Designing a minibinder against bacterial thioredoxin

The starting design was a helical minibinder of 94 residues, set against bacterial thioredoxin, a small redox protein. All structures here were computed, and each verdict on binding is a prediction drawn from a modeled interface rather than a measurement.

Target sequence: MASAKEISDNEFNDEVLNSDKVVLVDFWAPWCGPCQAMGSILDKVAEYLKEIKFVKVNVDENPEASNTFGVMSIPTLLIFKEGKVADQMIGLQSEDALKKKLSQIK

Starting binder sequence: NEDKEKLIKLLKEIEKLIDEIVEKFDKEKLKEMLEKLEEAKKVYIKIFGPDAFYPALEYFKQVLDLNEEEAEPYRQDFKNFKKEKIKKIIKKLQ

The predicted pose of the binder on its target:
């Protein structure tokens, strides 16, 4: 379970909004170099923070969630708690910054 | 149908501009590409509804402020954008 699960717009409600866990959503695209780096960092963090659900949404193929939640740039991380946006991080984040932010949500 | 033909034409023009930018970074060609991408976004929304271009527009707009050395890391991103987004939409439209 080391890597974020790729989800579609059709899965977003069940996988994110209806989840019992805090969910971190990585909005990314294959052409975005910093998005690839962010994904690698998230894979590392996911190994340590098993209580958080990590998913990713390819905005090129699944634009509805990014439109709905006002994601205007990538990479962007949205953190959902109890079906609502609890926080966001815009742009490439260091592993330490990510761990600190997520510890504050729990 | 007329909107689909217009979108295909815009995307092919964007492909050519990307090829030129990748060959030799040129801010005027980048500006032209972004203008055509704005047009393509509008046509895409008319056909499909959701905005699928806004993140790419914002991402590549930042390159306008860069010199050639600073823009070099984005060369691969332009190549990937053509391959992973532009060509895929053209195929979808036939």
């Amino acid at each position: 379970m080391a890597s974020a699960k790729e989800i579609s717009d059709n899965e977003f409600n069940d996988e994110v909004l209806n989840s019992d866990k805090v969910v971190l959503v990585d909005f990314w695209a294959p052409w975005c170099g910093p998005c690839q780096a962010m994904g690698s960092i998230l894979d590392k963090v996911a190994e340590y923070l098993k209580e958080i659900k990590f998913v990713k949404v390819n905005v090129d193929e699944n634009p509805e969630a990014s439109n709905t939640f006002g994601v205007m740039s990538i990479p962007t991380l949205l953190i959902f708690k109890e079906g609502k946006v609890a926080d966001q991080m815009i742009g490439l984040q260091s592993e330490d910054a990510l761990k600190k932010k997520l510890s504050q949500i729990k | 149908n007329e909107d689909k033909e217009k979108l295909i034409k815009l995307l092919k023009e964007i492909e050519k501009l990307i090829d030129e930018i990748v060959e030799k970074f040129d801010k005027e060609k980048l500006k032209e590409m972004l203008e055509k991408l704005e047009e393509a976004k509008k046509v895409y929304i008319k056909i499909f509804g959701p905005d699928a271009f806004y993140p790419a527009l914002e991402y590549f707009k930042q390159v306008l402020d860069l010199n050639e050395e600073e823009a070099e890391p984005y060369r691969q991103d332009f190549k990937n954008f053509k391959k992973e987004k532009i060509k895929k939409i053209i195929k979808k439209l036939q």

The binder presented helices 3 and 4 and the loop before helix 3. Its A56, Y59, F60, N80 and F81 gathered around target W31, with Y59 also reaching target P34. Binder P55 rested on target V59 and I74, and binder Y54 on target M72. From helix 4, D77 hydrogen-bonded to the backbone of target G33, E84 lay against target P30, and K85 formed a salt bridge with target D60. In the binder's loop, P50 met target P63, and D51 made a backbone hydrogen bond to target N67. Below, residues belong to the binder unless marked as the target's.

1. D51->G + D77->S ranked far lower than the starting design. The aspartates had supplied hydrogen bonds to target N67 and G33, and the variant could not be placed reliably on the target. A floppier loop or a shorter reach from helix 4 could have been responsible.

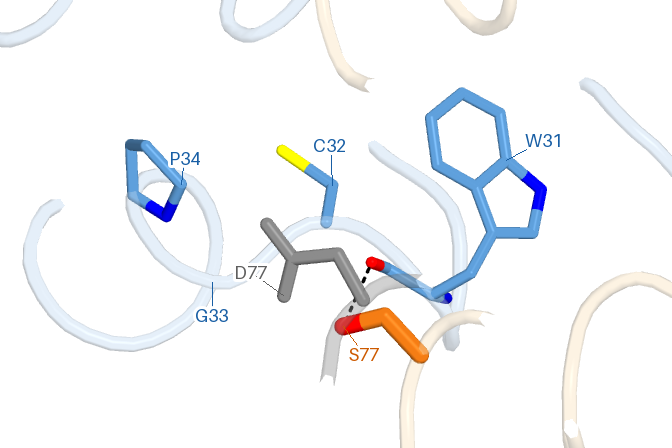
D77->S is shown near target W31, C32, G33 and P34, with the old side chain gray, the new one orange and target residues blue. Each close-up shows one of several predicted models, with close polar atoms joined by dashes; the description keeps to bonds found in a majority of the models.

2. D51->N + D77->G was predicted to be highly damaging. No dependable binding arrangement emerged. Asparagine kept roughly the shape of D51 without its charge, while glycine removed the side chain facing target G33 and may also have loosened helix 4.

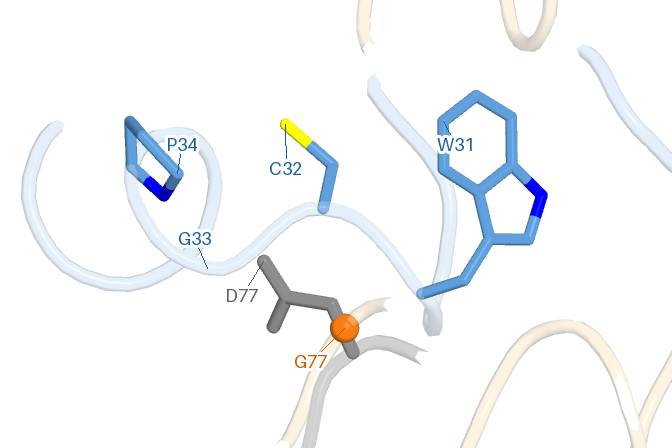
D77->G is shown beside target W31, C32, G33 and P34.

3. K85->M + K88->E was predicted to be tolerated, ranking about level with the starting design, and was not kept. M85 still lay against target D60 but gave up the salt bridge, and position 88 had no consistent partner in either form. Elsewhere, P50 gained contact with target E64, and A52 with target P63. The salt bridge therefore seemed dispensable, although these gains may have masked a cost.

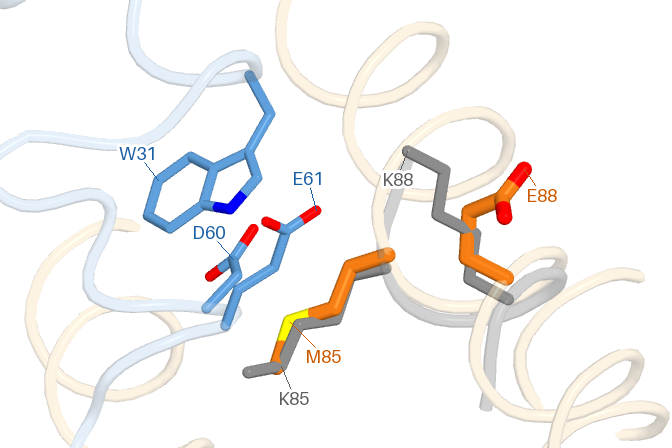
K85->M + K88->E is shown with target W31, D60 and E61.

4. With D51->Y + E84->D, binding was predicted to weaken sharply. A bulky ring replaced the aspartate near target N67, and the acidic side chain that had rested on target P30 became shorter. The modeled complex was too uncertain to show which change mattered.

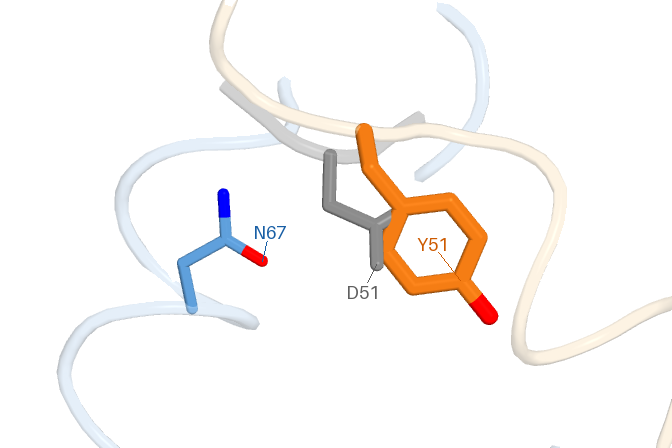
D51->Y is shown next to target N67.

5. D51->Y + Y54->M ranked lower than the starting design. Y51 leaned on target N67 without the former backbone hydrogen bond, while M54 preserved the contact with target M72. Losing that bond was a plausible cost. Because this variant still docked, tyrosine at 51 did not by itself rule out a defined complex.

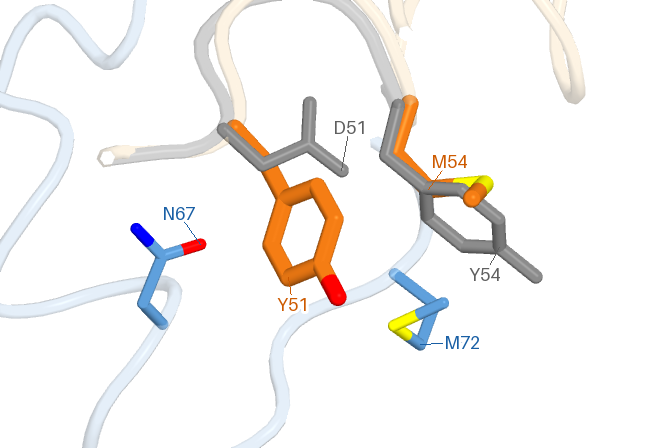
D51->Y + Y54->M is shown with target N67 and M72.

6. P50->I + A56->V was predicted to impair binding severely. P50 had touched target P63 and A56 had sat against target W31, but the variant found no convincing placement. The loop may have needed proline's rigidity, or the branched valine may have crowded the tryptophan.

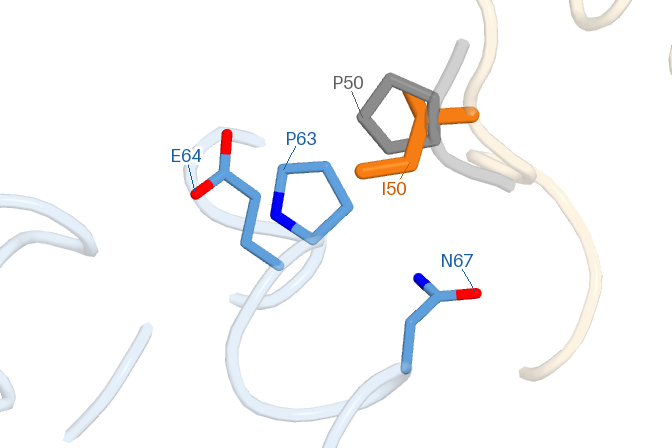
P50->I is shown near target P63, E64 and N67.

7. P50->Y + D51->A ranked far below the starting design. Both loop residues facing target P63 and N67 were replaced, and the binder's position became uncertain. Proline and aspartate often stabilize turns, so an altered loop shape was one possible cause.

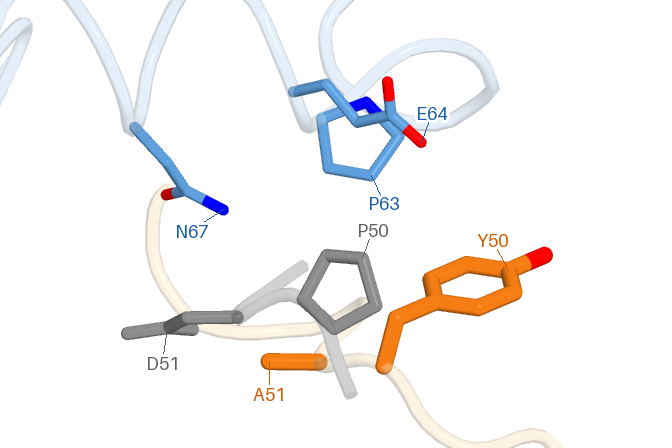
P50->Y + D51->A is shown beside target P63, E64 and N67.

8. D51->A + D77->L was predicted to weaken binding greatly. The model gave no trustworthy view of the new contacts. Leucine is close to aspartate in size, but its side chain cannot hydrogen-bond, which probably made it a poor partner for the backbone of target G33. The loop change may have contributed too.

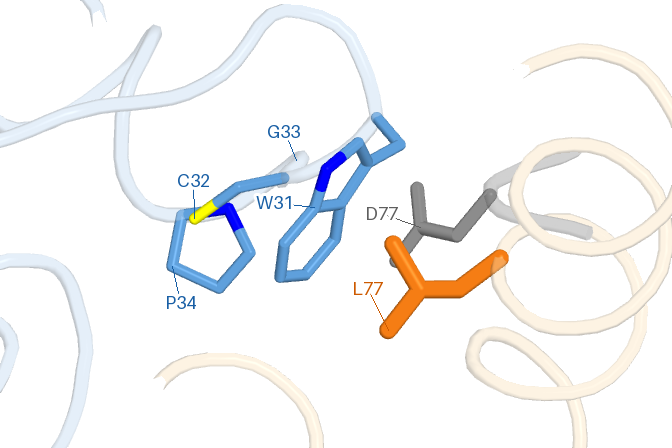
D77->L is shown with target W31, C32, G33 and P34.

9. A52->S + K85->F was predicted to strengthen binding, and this variant became the best design so far. A52 had only grazed target D60 and P63, whereas S52 settled against target D60 and hydrogen-bonded to its backbone. F85 kept contact with that same residue without the salt bridge. A small hydroxyl group seemed well suited to the exposed backbone, although the phenylalanine may have shared the credit.

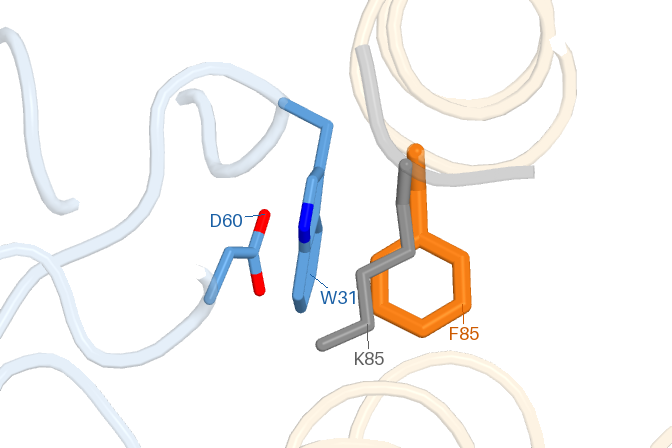
K85->F is shown near target W31 and D60.

10. Y54->A + A56->H ranked far lower than the design from step 9. Alanine removed most of the side chain that had met target M72, histidine added a ring beside target W31, and no reliable complex resulted. Together with step 6, this suggested little spare room at position 56, though neither step changed it alone.

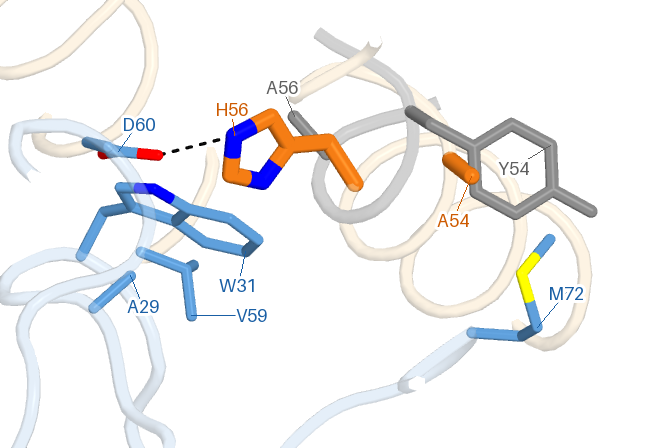
Y54->A + A56->H is shown with target A29, W31, V59, D60 and M72.

11. For D51->R + F81->Y, the prediction was badly impaired binding. By now D51 only brushed the target, and R51 did little more, while Y81 stayed against target W31 as F81 had. The clearest loss was at S52, which gave up both its packing and its hydrogen bond with target D60. The changes may thus have acted indirectly, by shifting the loop.

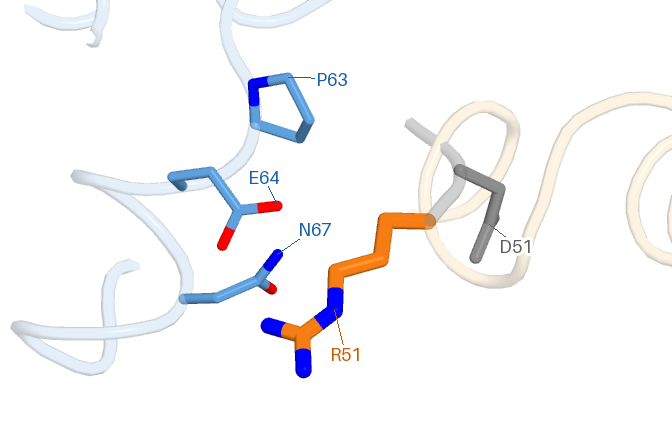
D51->R is shown near target P63, E64 and N67.

12. D77->F + F85->N was predicted to be very damaging. The variant had no well-defined position on the target. Phenylalanine at 77 could not reproduce a side-chain hydrogen bond to target G33, and asparagine at 85 offered less surface to lay against target D60, so either change might have hurt.

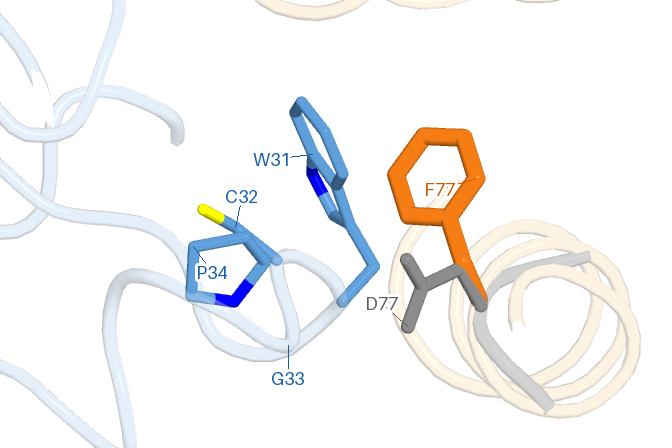
D77->F is shown with target W31, C32, G33 and P34, the variant being overlaid on the earlier design's pose.

13. N1->M + Y54->K ranked higher, and both changes were carried forward. Position 1 had no lasting contact with the target before or after. K54 lay against target M72 as the tyrosine had, presumably through its hydrocarbon stem. P50 regained contact with target P63, while S52 lost its packing on target D60 but kept the hydrogen bond. These small shifts did not clearly explain the gain.

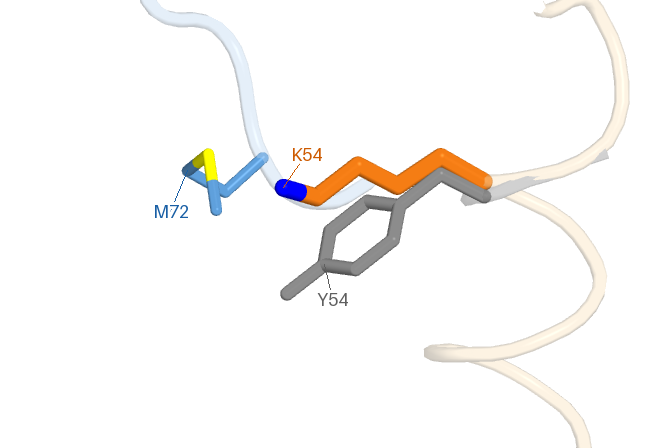
Y54->K is shown beside target M72.

14. S52->F + N80->V was predicted to weaken binding substantially relative to the design from step 13. F52 spread over target D60, E61 and P63, V80 touched target P30 as well as W31, and Y59 reached target C32. However, the serine's hydrogen bond to the backbone of target D60 was gone. Broader packing apparently could not make up for the polar groups removed.

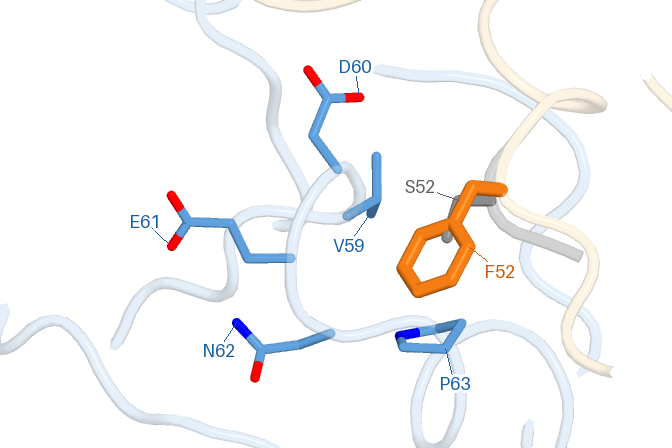
S52->F is shown with target V59, D60, E61, N62 and P63.

15. K54->V + E58->R was predicted to be advantageous and gave a new best design so far. V54 maintained the contact with target M72, and R58 packed against that methionine, which E58 had scarcely reached. S52 also recovered its packing on target D60. Valine and the long stem of arginine may have covered the nonpolar methionine more fully, but their contributions were not separated.

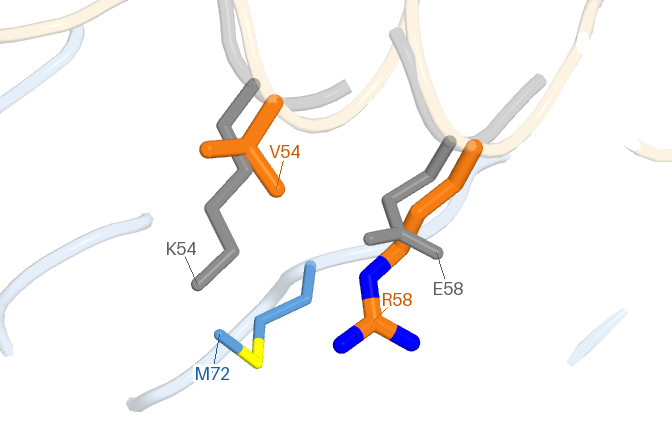
K54->V + E58->R is shown next to target M72.

16. M33->L + D77->S ranked lower than the design from step 15. Binder position 33 had no regular target contact in either form. S77 hydrogen-bonded to the backbone of target W31 instead of target G33. New hydrogen bonds also ran from S52 and Y59 to the backbones of target V59 and G33, respectively, and P55 met target W31. This rearranged network was seemingly a poorer fit, though an effect of L33 within the binder remained possible.

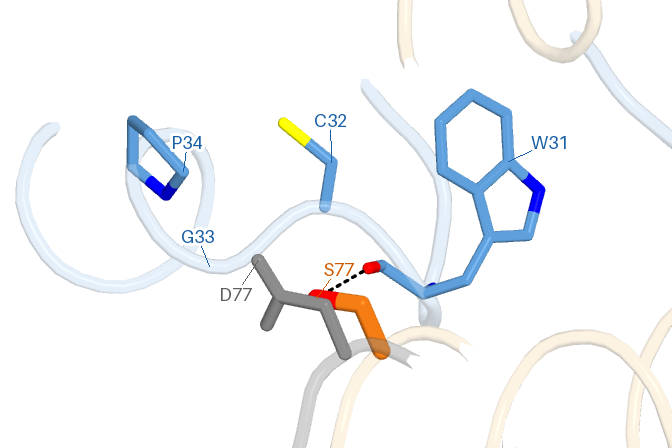
D77->S is shown beside target W31, C32, G33 and P34.

17. Y59->K + F81->Y was predicted to impair binding heavily. Both original rings had pressed against target W31, with Y59 also covering target P34, and the variant could not be docked with confidence. Disrupted aromatic packing was a likely cause. F81->Y had also appeared in step 11, so its added hydroxyl may have shared the blame.

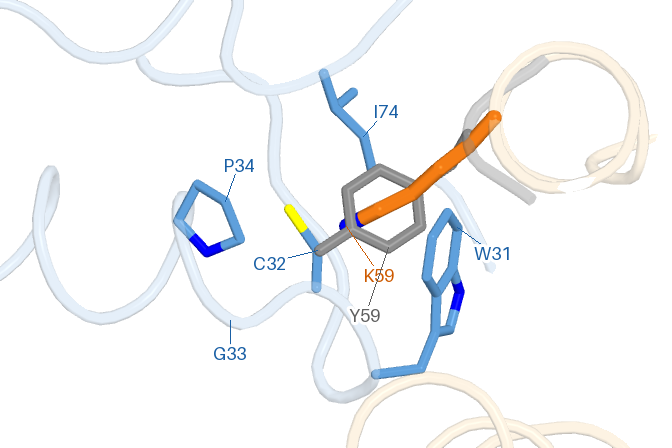
Y59->K is shown with target W31, C32, G33, P34 and I74.

The best design overall came from step 15 and ranked far higher than the start. It carried N1->M + A52->S + Y54->V + E58->R + K85->F, and its interface was modeled with confidence. In the final model, the unchanged K88 formed a salt bridge with target E61, and S52 lay against target D60, although its earlier hydrogen bond was not evident.

Final binder sequence: MEDKEKLIKLLKEIEKLIDEIVEKFDKEKLKEMLEKLEEAKKVYIKIFGPDSFVPALRYFKQVLDLNEEEAEPYRQDFKNFKKEFIKKIIKKLQ

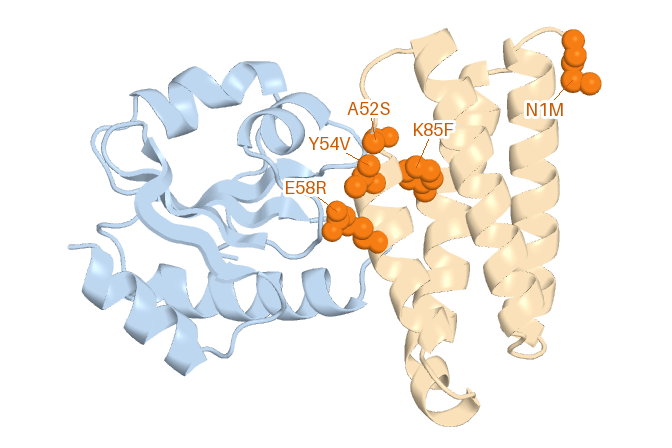
The whole final complex is shown with the target pale blue, the binder pale orange and side chains that differ from the start as orange spheres.

For this target, the predictions favored a largely aromatic pocket around target W31, built from Y59, F60 and F81 with a small A56 and a polar N80. Beside it, P55 covered target V59 and I74, and E84 met target P30. They also favored aspartate at 77 facing the backbone of target G33, and a small polar serine at 52 with phenylalanine at 85 against target D60. Target M72 did not need an aromatic partner and was best served by valine at 54 together with arginine at 58.

The predictions disfavored variants that enlarged position 56, put a bulky ring at 52, replaced D77, or altered the rings at 59 and 81. Every variant that changed P50 or D51 also ranked lower, even when D51 made little contact, which argued for preserving the loop's shape. Since all changes came in pairs, these preferences remained inferences, firmest at positions 51 and 77, where several different replacements pointed the same way.